Side-chain replacements in a minibinder against anthranilate synthase component 2

The binder covers a largely nonpolar surface of anthranilate synthase component 2, formed by the target's C-terminal helix and neighbouring loops. The binder has 68 residues and meets this surface with a four-stranded sheet. All structures and outcomes here are computed predictions, untested by experiment.

Target sequence: MTDDLGHGIGGRMRENGSVTESQRAPAEFGKRLIKCLVVDNYDSFTYNLVQFLGELGAELSVVRNDQATVDALLDTAPDRVVVSPGPCTPDDAGVSLEAMRRFPEAGIPTLGVCLGHQSLAQAFGGKVVRHVPVHGKTSPITHDGRGVYLGLPQDLTVGRYHSLVVAEDELPDCFEVAARGGDVIMGIRHRELPVEGVQFHPESVLTEHGMAMLAAFLAA

Starting binder sequence: YKFIKEGNGVKVDVELDGKEYHVLLFYIDGELASFFMYDKNGKEIKNISEEVKDFLQEVFEEWKRENQ

The two are predicted to dock like this:
Amino acid sequence: MTDDLGHGIGGRMRENGSVTESQRAPAEFGKRLIKCLVVDNYDSFTYNLVQFLGELGAELSVVRNDQATVDALLDTAPDRVVVSPGPCTPDDAGVSLEAMRRFPEAGIPTLGVCLGHQSLAQAFGGKVVRHVPVHGKTSPITHDGRGVYLGLPQDLTVGRYHSLVVAEDELPDCFEVAARGGDVIMGIRHRELPVEGVQFHPESVLTEHGMAMLAAFLAA
Amino acid sequence: YKFIKEGNGVKVDVELDGKEYHVLLFYIDGELASFFMYDKNGKEIKNISEEVKDFLQEVFEEWKRENQ
Repeated sequence: MTDDLGHGIGGRMRENGSVTESQRAPAEFGKRLIKCLVVDNYDSFTYNLVQFLGELGAELSVVRNDQATVDALLDTAPDRVVVSPGPCTPDDAGVSLEAMRRFPEAGIPTLGVCLGHQSLAQAFGGKVVRHVPVHGKTSPITHDGRGVYLGLPQDLTVGRYHSLVVAEDELPDCFEVAARGGDVIMGIRHRELPVEGVQFHPESVLTEHGMAMLAAFLAA
Repeated sequence: YKFIKEGNGVKVDVELDGKEYHVLLFYIDGELASFFMYDKNGKEIKNISEEVKDFLQEVFEEWKRENQ
């Protein structure tokens, strides 16, 4: 049984014998594609993140965390920036710390996923600490219904793949806690700058409503 | 309709063919960019016909009229 659902940003499908889905955008509405830069932290699942953002109509550029300076990346004038999941810590993630600070300071909406979320907290003086490893498990989250959580139900299930978390007792005052899974900060949002982070993986098949979260980010 | 706005997103409940749906509309630069449609049980409706897309565009235009 197929559900009768679209993601709202169709329009890249071709009208030929092998591509007949109703995912065509209203492309006749003279709009430009949103340019989304992905800073890739050598994450094995970056392709899923890029694919989902592309399905939402974003024009993707993917640059690994050690292939360009933030100055050079700012010169490409992205409309949105995502800093990907990845192994290791923010200290070992190339330009991720600098990206999570400088792109939002330039007014560019920025999202940190997992390692990117940890990099966000650390870039503003927060602390990243060890947690009992979680690989391929799910947790329900509570959230504030804002930002990437607009219109989403409480206690939605998210996929988790991490051994580090943001420490609450040293979270800088510039952040609000936007989502929680039990004692774990699952989302933070800067009070002034256009940036938030999520500890979970919106690109995981284990995460409910992940596509809607990414759509909300692209609309930010 | 009863619209709830947050940032560039709008939540609205609609009725289509006698059934109620929960809809999220996201817009960029004043234009509808994406939408998500859920049944009353919270299940996402994944294949949306062109007729339903036209309906959701009209719902978005009504929101714009009420918020100008």

At the start, binder Phe26, Ile28 and Phe36 lie along the target helix, together covering Met211, Ala212, Ala215, Ala216 and Ala219. Binder Glu6 forms a salt bridge with target Arg146 in an adjacent loop. Each variant is made from the best design so far and compared with it.

1. Binder glutamate 50, a helix residue that grazes target Arg24, changes to glutamine. The predicted binding call is no appreciable change, and the starting design stays. Gln50 makes no lasting contact, while the binder shifts and its Phe35 meets target Arg24. The charge at position 50 appears dispensable.

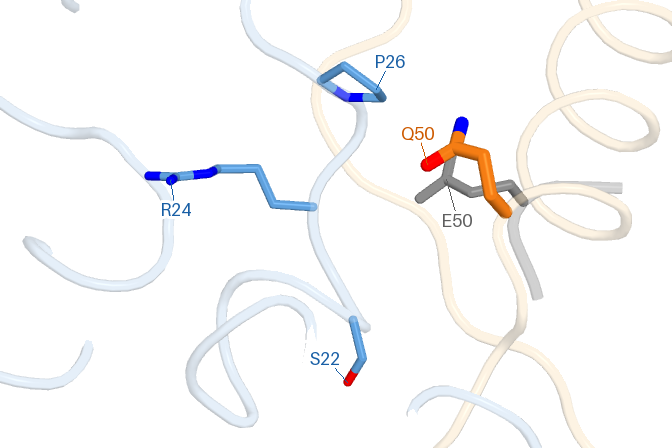
Glutamate 50 to glutamine, with the old side chain gray, the new one orange and target Ser22, Arg24 and Pro26 blue. Dashes in these pictures mark polar contacts in a single prediction; the text counts only contacts that most of the models share.

2. Binder isoleucine 45, in a loop without stable target contact, changes to lysine. Seemingly, the variant's modelled affinity is about that of the starting design, and it is set aside. The pose moves, but Lys45 is also unengaged, which may explain why a charge is tolerated.

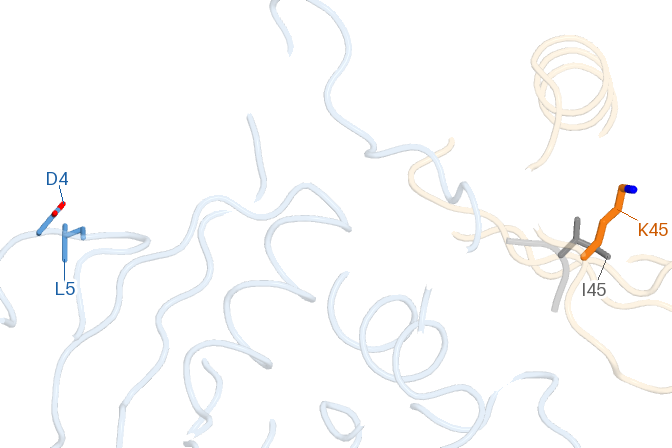
Isoleucine 45 to lysine, with target Asp4 and Leu5.

3. Two binder loop residues change, glycine 42 to aspartate and isoleucine 48 to leucine. Gly42 skims target His209, and Ile48 rests on target Leu5. The variant is expected to gain affinity and becomes the best design so far. Asp42 lies against target Pro153, Leu48 retains target Leu5, and binder Phe35 reaches target Gln23. The added packing may account for the gain, although neither replacement is tested alone.

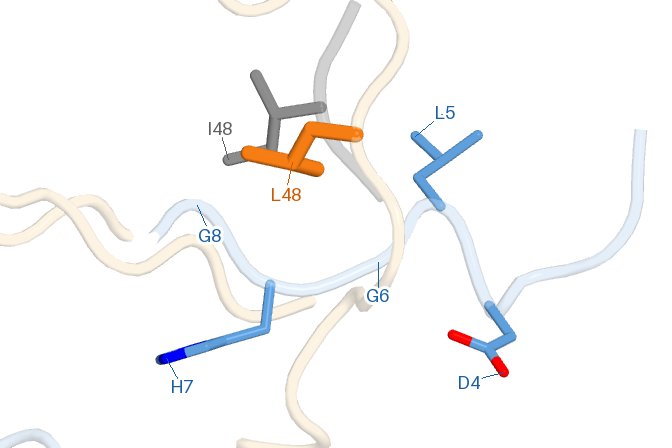
Isoleucine 48 to leucine, with target Asp4, Leu5 and His7.

4. Binder phenylalanine 26 changes to serine, and glutamate 44 to proline. Phe26 covers target Ala215, Ala216 and Ala219, whereas loop residue Glu44 has no regular partner. In the prediction, the variant looks like a far worse binder than the best design so far and is dropped. It cannot be placed reliably on the target. Losing the ring over the alanines is a plausible cause, but proline could also distort the loop.

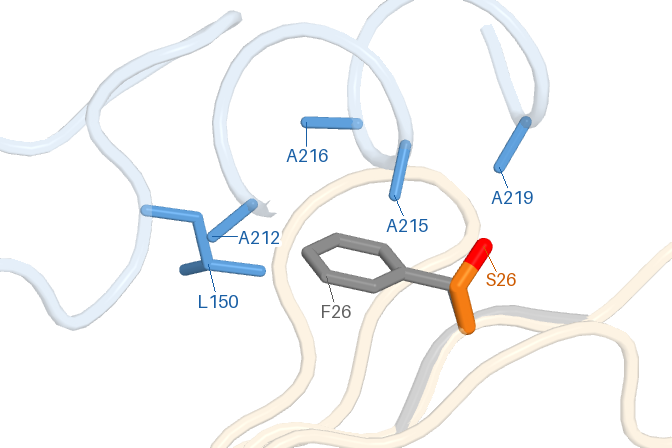
Phenylalanine 26 to serine, superposed on the earlier pose, with target Ala215, Ala216 and Ala219.

5. Binder phenylalanine 36 changes to threonine, and lysine 46 to phenylalanine. Phe36 sits on target Met211, Ala212 and Ala215, and Lys46 brushes target Asp4. The computed binding call is a large loss, and both are discarded. The binding geometry is too uncertain to assign contacts. Threonine is probably too small to cover this nonpolar patch, though Phe46 may contribute to the loss.

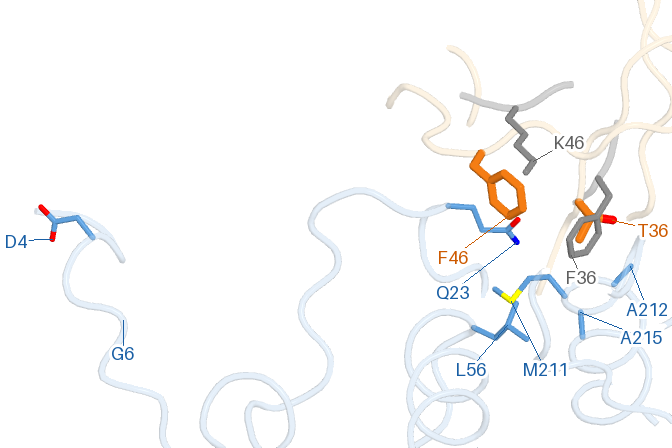
Phenylalanine 36 to threonine and lysine 46 to phenylalanine, with target Asp4, Met211, Ala212 and Ala215.

6. Binder lysine 46 changes to tyrosine, and leucine 48 to asparagine. Lys46 lightly touches target Asp4, and Leu48 contacts target Leu5. The variant's predicted affinity is lower than that of the best design so far, and it is not kept. In a shifted pose, Tyr46 meets target Gln23, while Asn48 hydrogen-bonds to target Asp4 and contacts target Ser22 and Gln23. Binder Leu24 and Leu32 gain target Leu150 and Phe29, respectively. These additions may not repay the lost leucine pairing, but the two replacements cannot be separated.

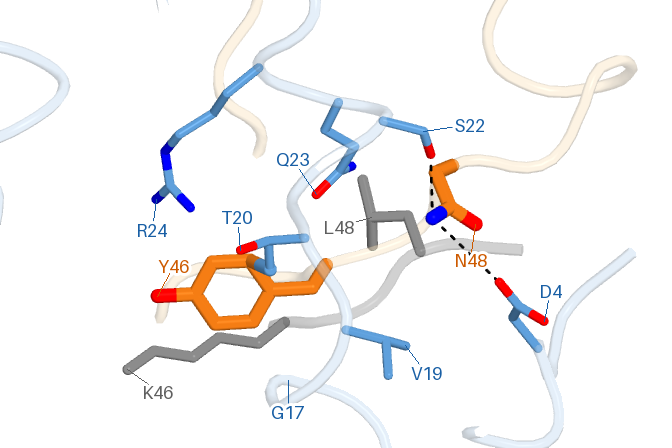
Lysine 46 to tyrosine and leucine 48 to asparagine, with target Asp4, Ser22 and Gln23.

7. Binder leucine 32 changes to phenylalanine, and glutamate 50 to methionine. Leu32, on the fourth strand, grazes target Pro26 and Ala27, and Glu50 grazes target Arg12 and Thr20. The variant is predicted to lose much affinity and is dropped. The binder moves, and neither new side chain holds a target contact. Losing such faint contacts does not explain so large an effect.

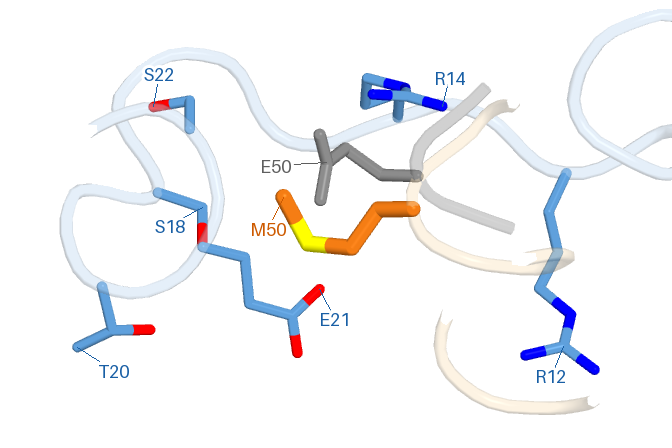
Glutamate 50 to methionine, with target Arg12, Arg14 and Thr20.

8. Binder phenylalanine 26 changes to asparagine, and glutamate 50 to glutamine. Phe26 spans target Ala215, Ala216 and Ala219, while Glu50 just reaches target Arg12 and Thr20. As modelled, the variant looks like a worse binder and is set aside. The pose changes, Asn26 retains only target Ala219, and Gln50 has no stable partner. Because Gln50 alone is neutral in variant 1, reduced nonpolar coverage at position 26 is the likelier cause.

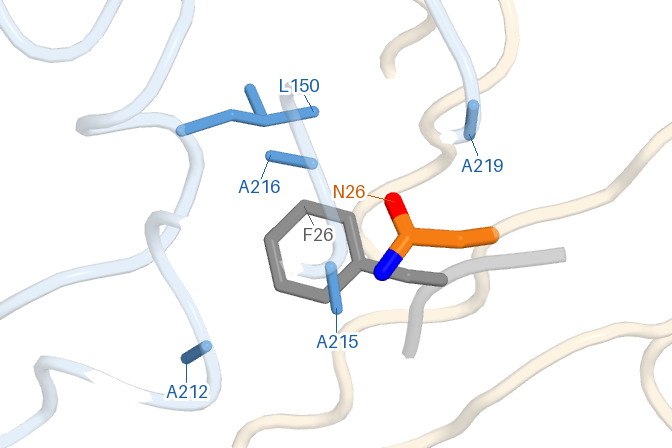
Phenylalanine 26 to asparagine, with target Ala215, Ala216 and Ala219.

9. Binder glutamate 6 changes to aspartate. On the first strand, Glu6 lies against target Arg146 and Leu150 and hydrogen-bonds to the backbone of target Gly147. The predicted binding call is a gain, and the replacement is carried forward. Asp6 preserves these interactions, while the binder shifts and its Lys11 meets target Gly151. The shorter acid may let the sheet sit closer to this loop.

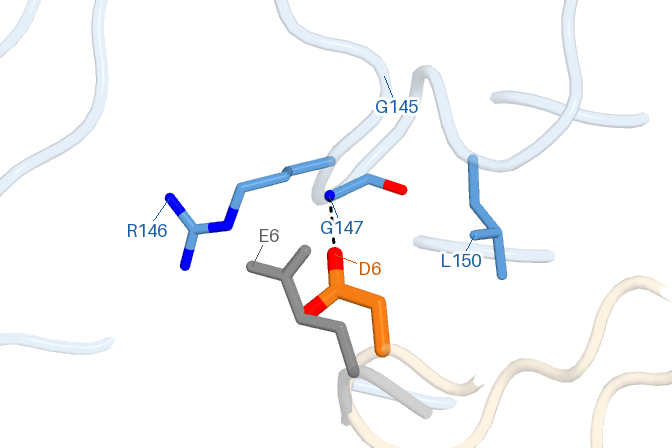
Glutamate 6 to aspartate, with target Arg146, Gly147 and Leu150.

10. Binder aspartate 17 changes to glutamate, and asparagine 47 to histidine. Asp17 skims target His7, Gly8, Gly10 and Gly11, and Asn47 skims target Arg14 and Gln23. Seemingly, the computed affinity is about the same, and neither is retained. The pose moves and neither new residue stays in contact, suggesting that these loop contacts contribute little.

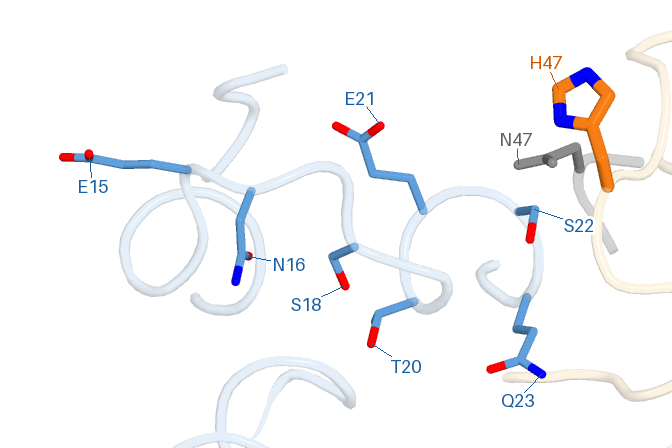
Asparagine 47 to histidine, with target Glu21, Ser22 and Gln23.

11. Binder glutamate 31 changes to alanine, and isoleucine 45 to methionine. Neither original residue consistently touches the target. The variant is expected to roughly keep the affinity of the best design so far, which stays in place. Despite a shifted pose, both new residues remain unengaged, probably leaving their chemistry little influence.

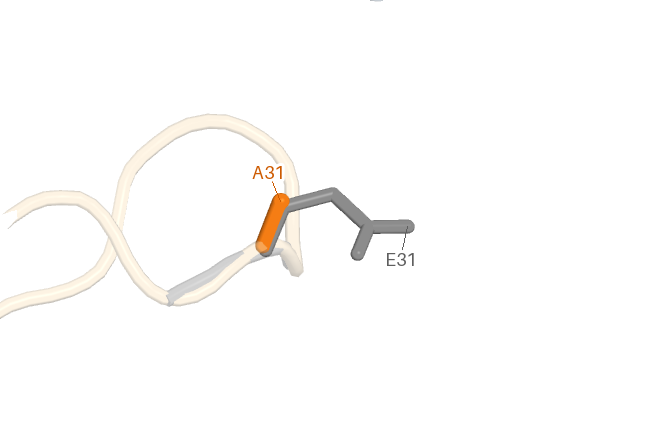
Glutamate 31 to alanine, with the earlier binder superposed on the new pose and no target residue near enough to draw.

12. Binder lysine 11, which contacts target Gly151 from the second strand, changes to alanine. In the prediction, the variant looks like a better binder and becomes the best design so far. The binder repositions, Ala11 rests on target Leu150, and binder Tyr38 gains a hydrogen bond to target His209. A methyl group plausibly fits beside the leucine better than a long, charged side chain.

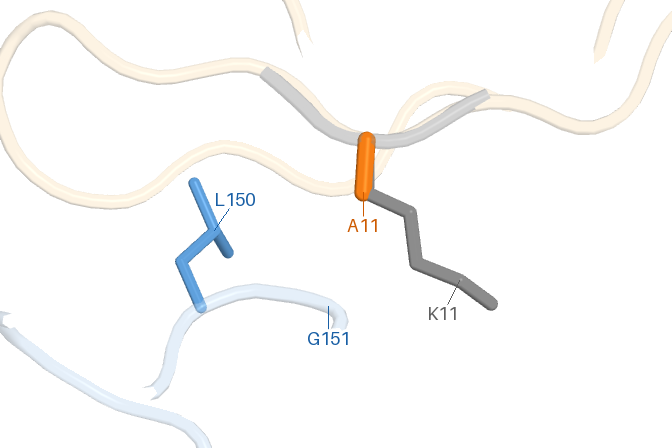
Lysine 11 to alanine, with the earlier binder superposed on the new pose beside target Leu150 and Gly151.

13. Binder phenylalanine 36, which covers target Met211, Ala212 and Ala215, changes to isoleucine. The modelled binding call is a loss, so phenylalanine stays. Ile36 keeps the first two partners but loses target Ala215. As the pose shifts, binder Asp42 leaves target Pro153, although binder Asp6 gains a salt bridge with target Arg146. Nonpolar character alone appears insufficient here without the reach of the ring.

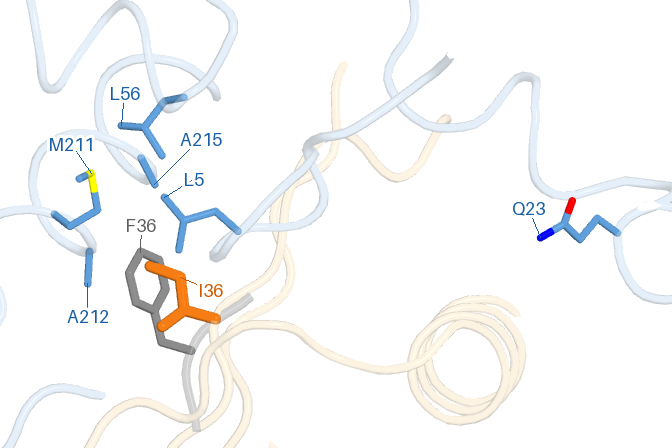
Phenylalanine 36 to isoleucine, with target Met211, Ala212 and Ala215.

14. Binder glutamate 61, a helix residue with no persistent target contact, changes to lysine. The predicted affinity appears about equal to that of the best design so far, and the replacement is not kept. The pose moves, but Lys61 also lacks a partner, which probably makes the charge reversal harmless.

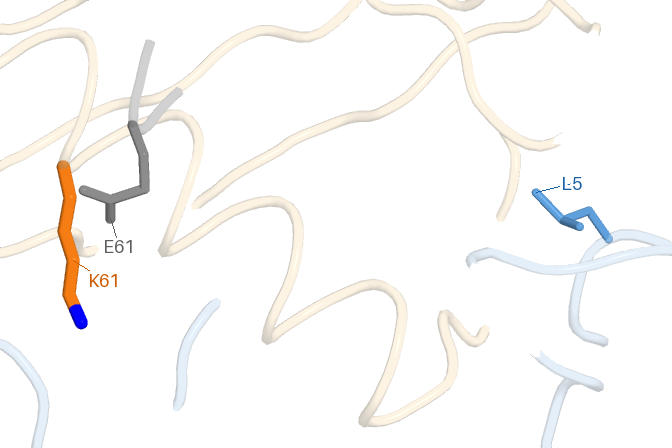
Glutamate 61 to lysine, with target Leu5.

15. Binder aspartate 6 changes to histidine, and phenylalanine 26 to tryptophan. Asp6 contacts target Arg146 and Leu150 and hydrogen-bonds to target Gly147, while Phe26 covers target Ala215, Ala216 and Ala219. The variant is predicted to lose affinity sharply and is discarded. His6 retains the packing without the hydrogen bond. Trp26 keeps the alanines and adds target Leu150, which binder Ala11 loses in the altered pose. The missing hydrogen bond, crowding by the larger ring, or both could be responsible.

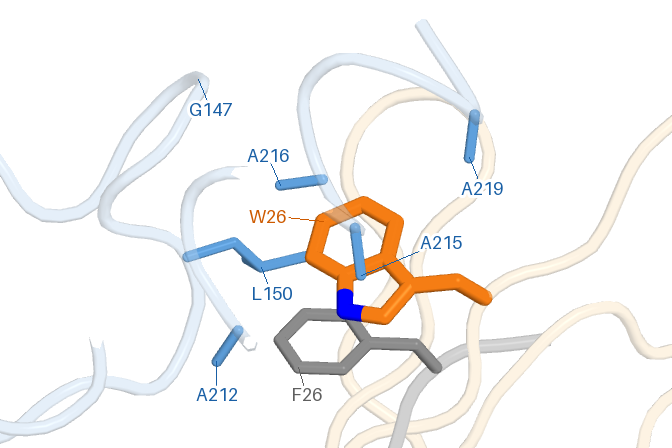
Phenylalanine 26 to tryptophan, with target Leu150, Ala215, Ala216 and Ala219.

16. Binder tyrosine 27, in marginal contact with target Ala219, changes to phenylalanine. As computed, the variant looks like neither a better nor a worse binder and is not adopted. Phe27 keeps that faint contact, while binder Ala11 leaves target Leu150 as the pose moves. The hydroxyl group seems to add little.

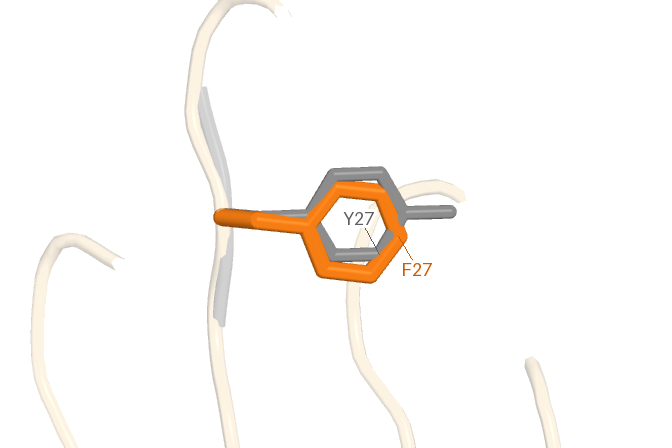
Tyrosine 27 to phenylalanine, with the earlier binder superposed on the new pose and no target residue within drawing range.

17. Binder phenylalanine 35, which now only brushes target Gln23, changes to aspartate. The predicted binding call is essentially no change, and Phe35 stays. Asp35 finds no lasting partner in the shifted pose. Adjacent strand residues usually face opposite ways, so this position probably points away from the helix that binder Phe36 covers.

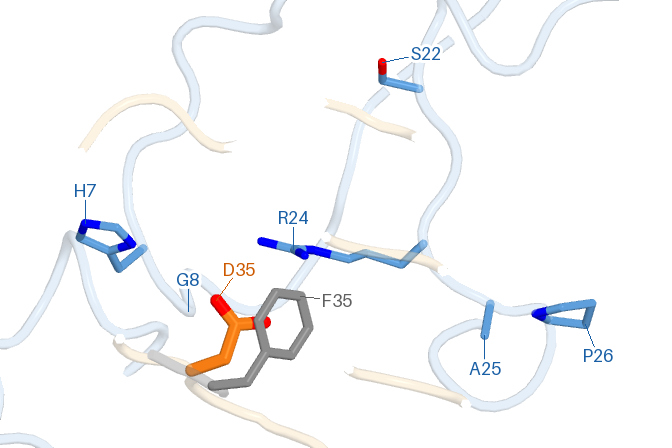
Phenylalanine 35 to aspartate, with target Ser22, Arg24 and Pro26.

18. Binder lysine 46, now without stable target contact, changes to aspartate. Seemingly, the modelled affinity is about the same, and the replacement is not kept. The binder shifts and Asp46 only grazes target Thr2, suggesting little preference for either charge here.

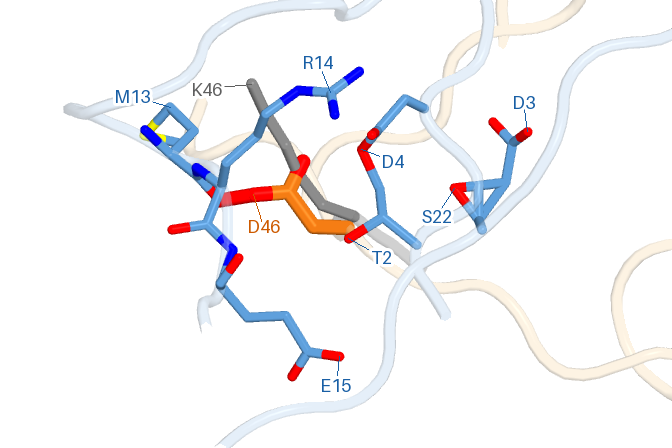
Lysine 46 to aspartate, with the earlier binder superposed on the new pose beside target Thr2, Asp3 and Asp4.

The best design overall is variant 12, which carries glutamate 6 to aspartate, lysine 11 to alanine, glycine 42 to aspartate and isoleucine 48 to leucine. It is predicted to bind far better than the starting design, and its interface is modelled with confidence.

Final binder sequence: YKFIKDGNGVAVDVELDGKEYHVLLFYIDGELASFFMYDKNDKEIKNLSEEVKDFLQEVFEEWKRENQ

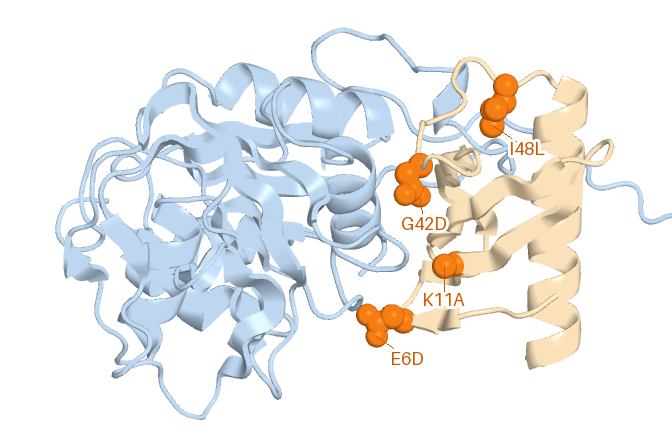
The final complex, with the target pale blue, the binder pale orange and side chains that differ from the start as orange spheres.

The predictions favor a nonpolar sheet face over the target's alanine-rich helix, with phenylalanine at binder positions 26 and 36. Binder Ile28 extends this face to target Ile34 and Ala219. Around it, binder Asn8 and His22 hydrogen-bond to the backbones of target Ala219 and Gly151, respectively, binder Leu24 rests on target Gly151, and binder Tyr38 hydrogen-bonds to target His209. These supporting positions are never varied, so their preferences remain untested.

At the target loop from Arg146 to Pro153, the predictions favor a short acid at binder position 6 and a small nonpolar residue at position 11. Binder Asp42 also meets this loop, although its benefit is seen only together with Leu48. Charge changes at peripheral binder positions 45, 46 and 61 matter little. The predictions argue against smaller or polar side chains at positions 26 and 36, and against the pairs His6 with Trp26, Tyr46 with Asn48, and Phe32 with Met50.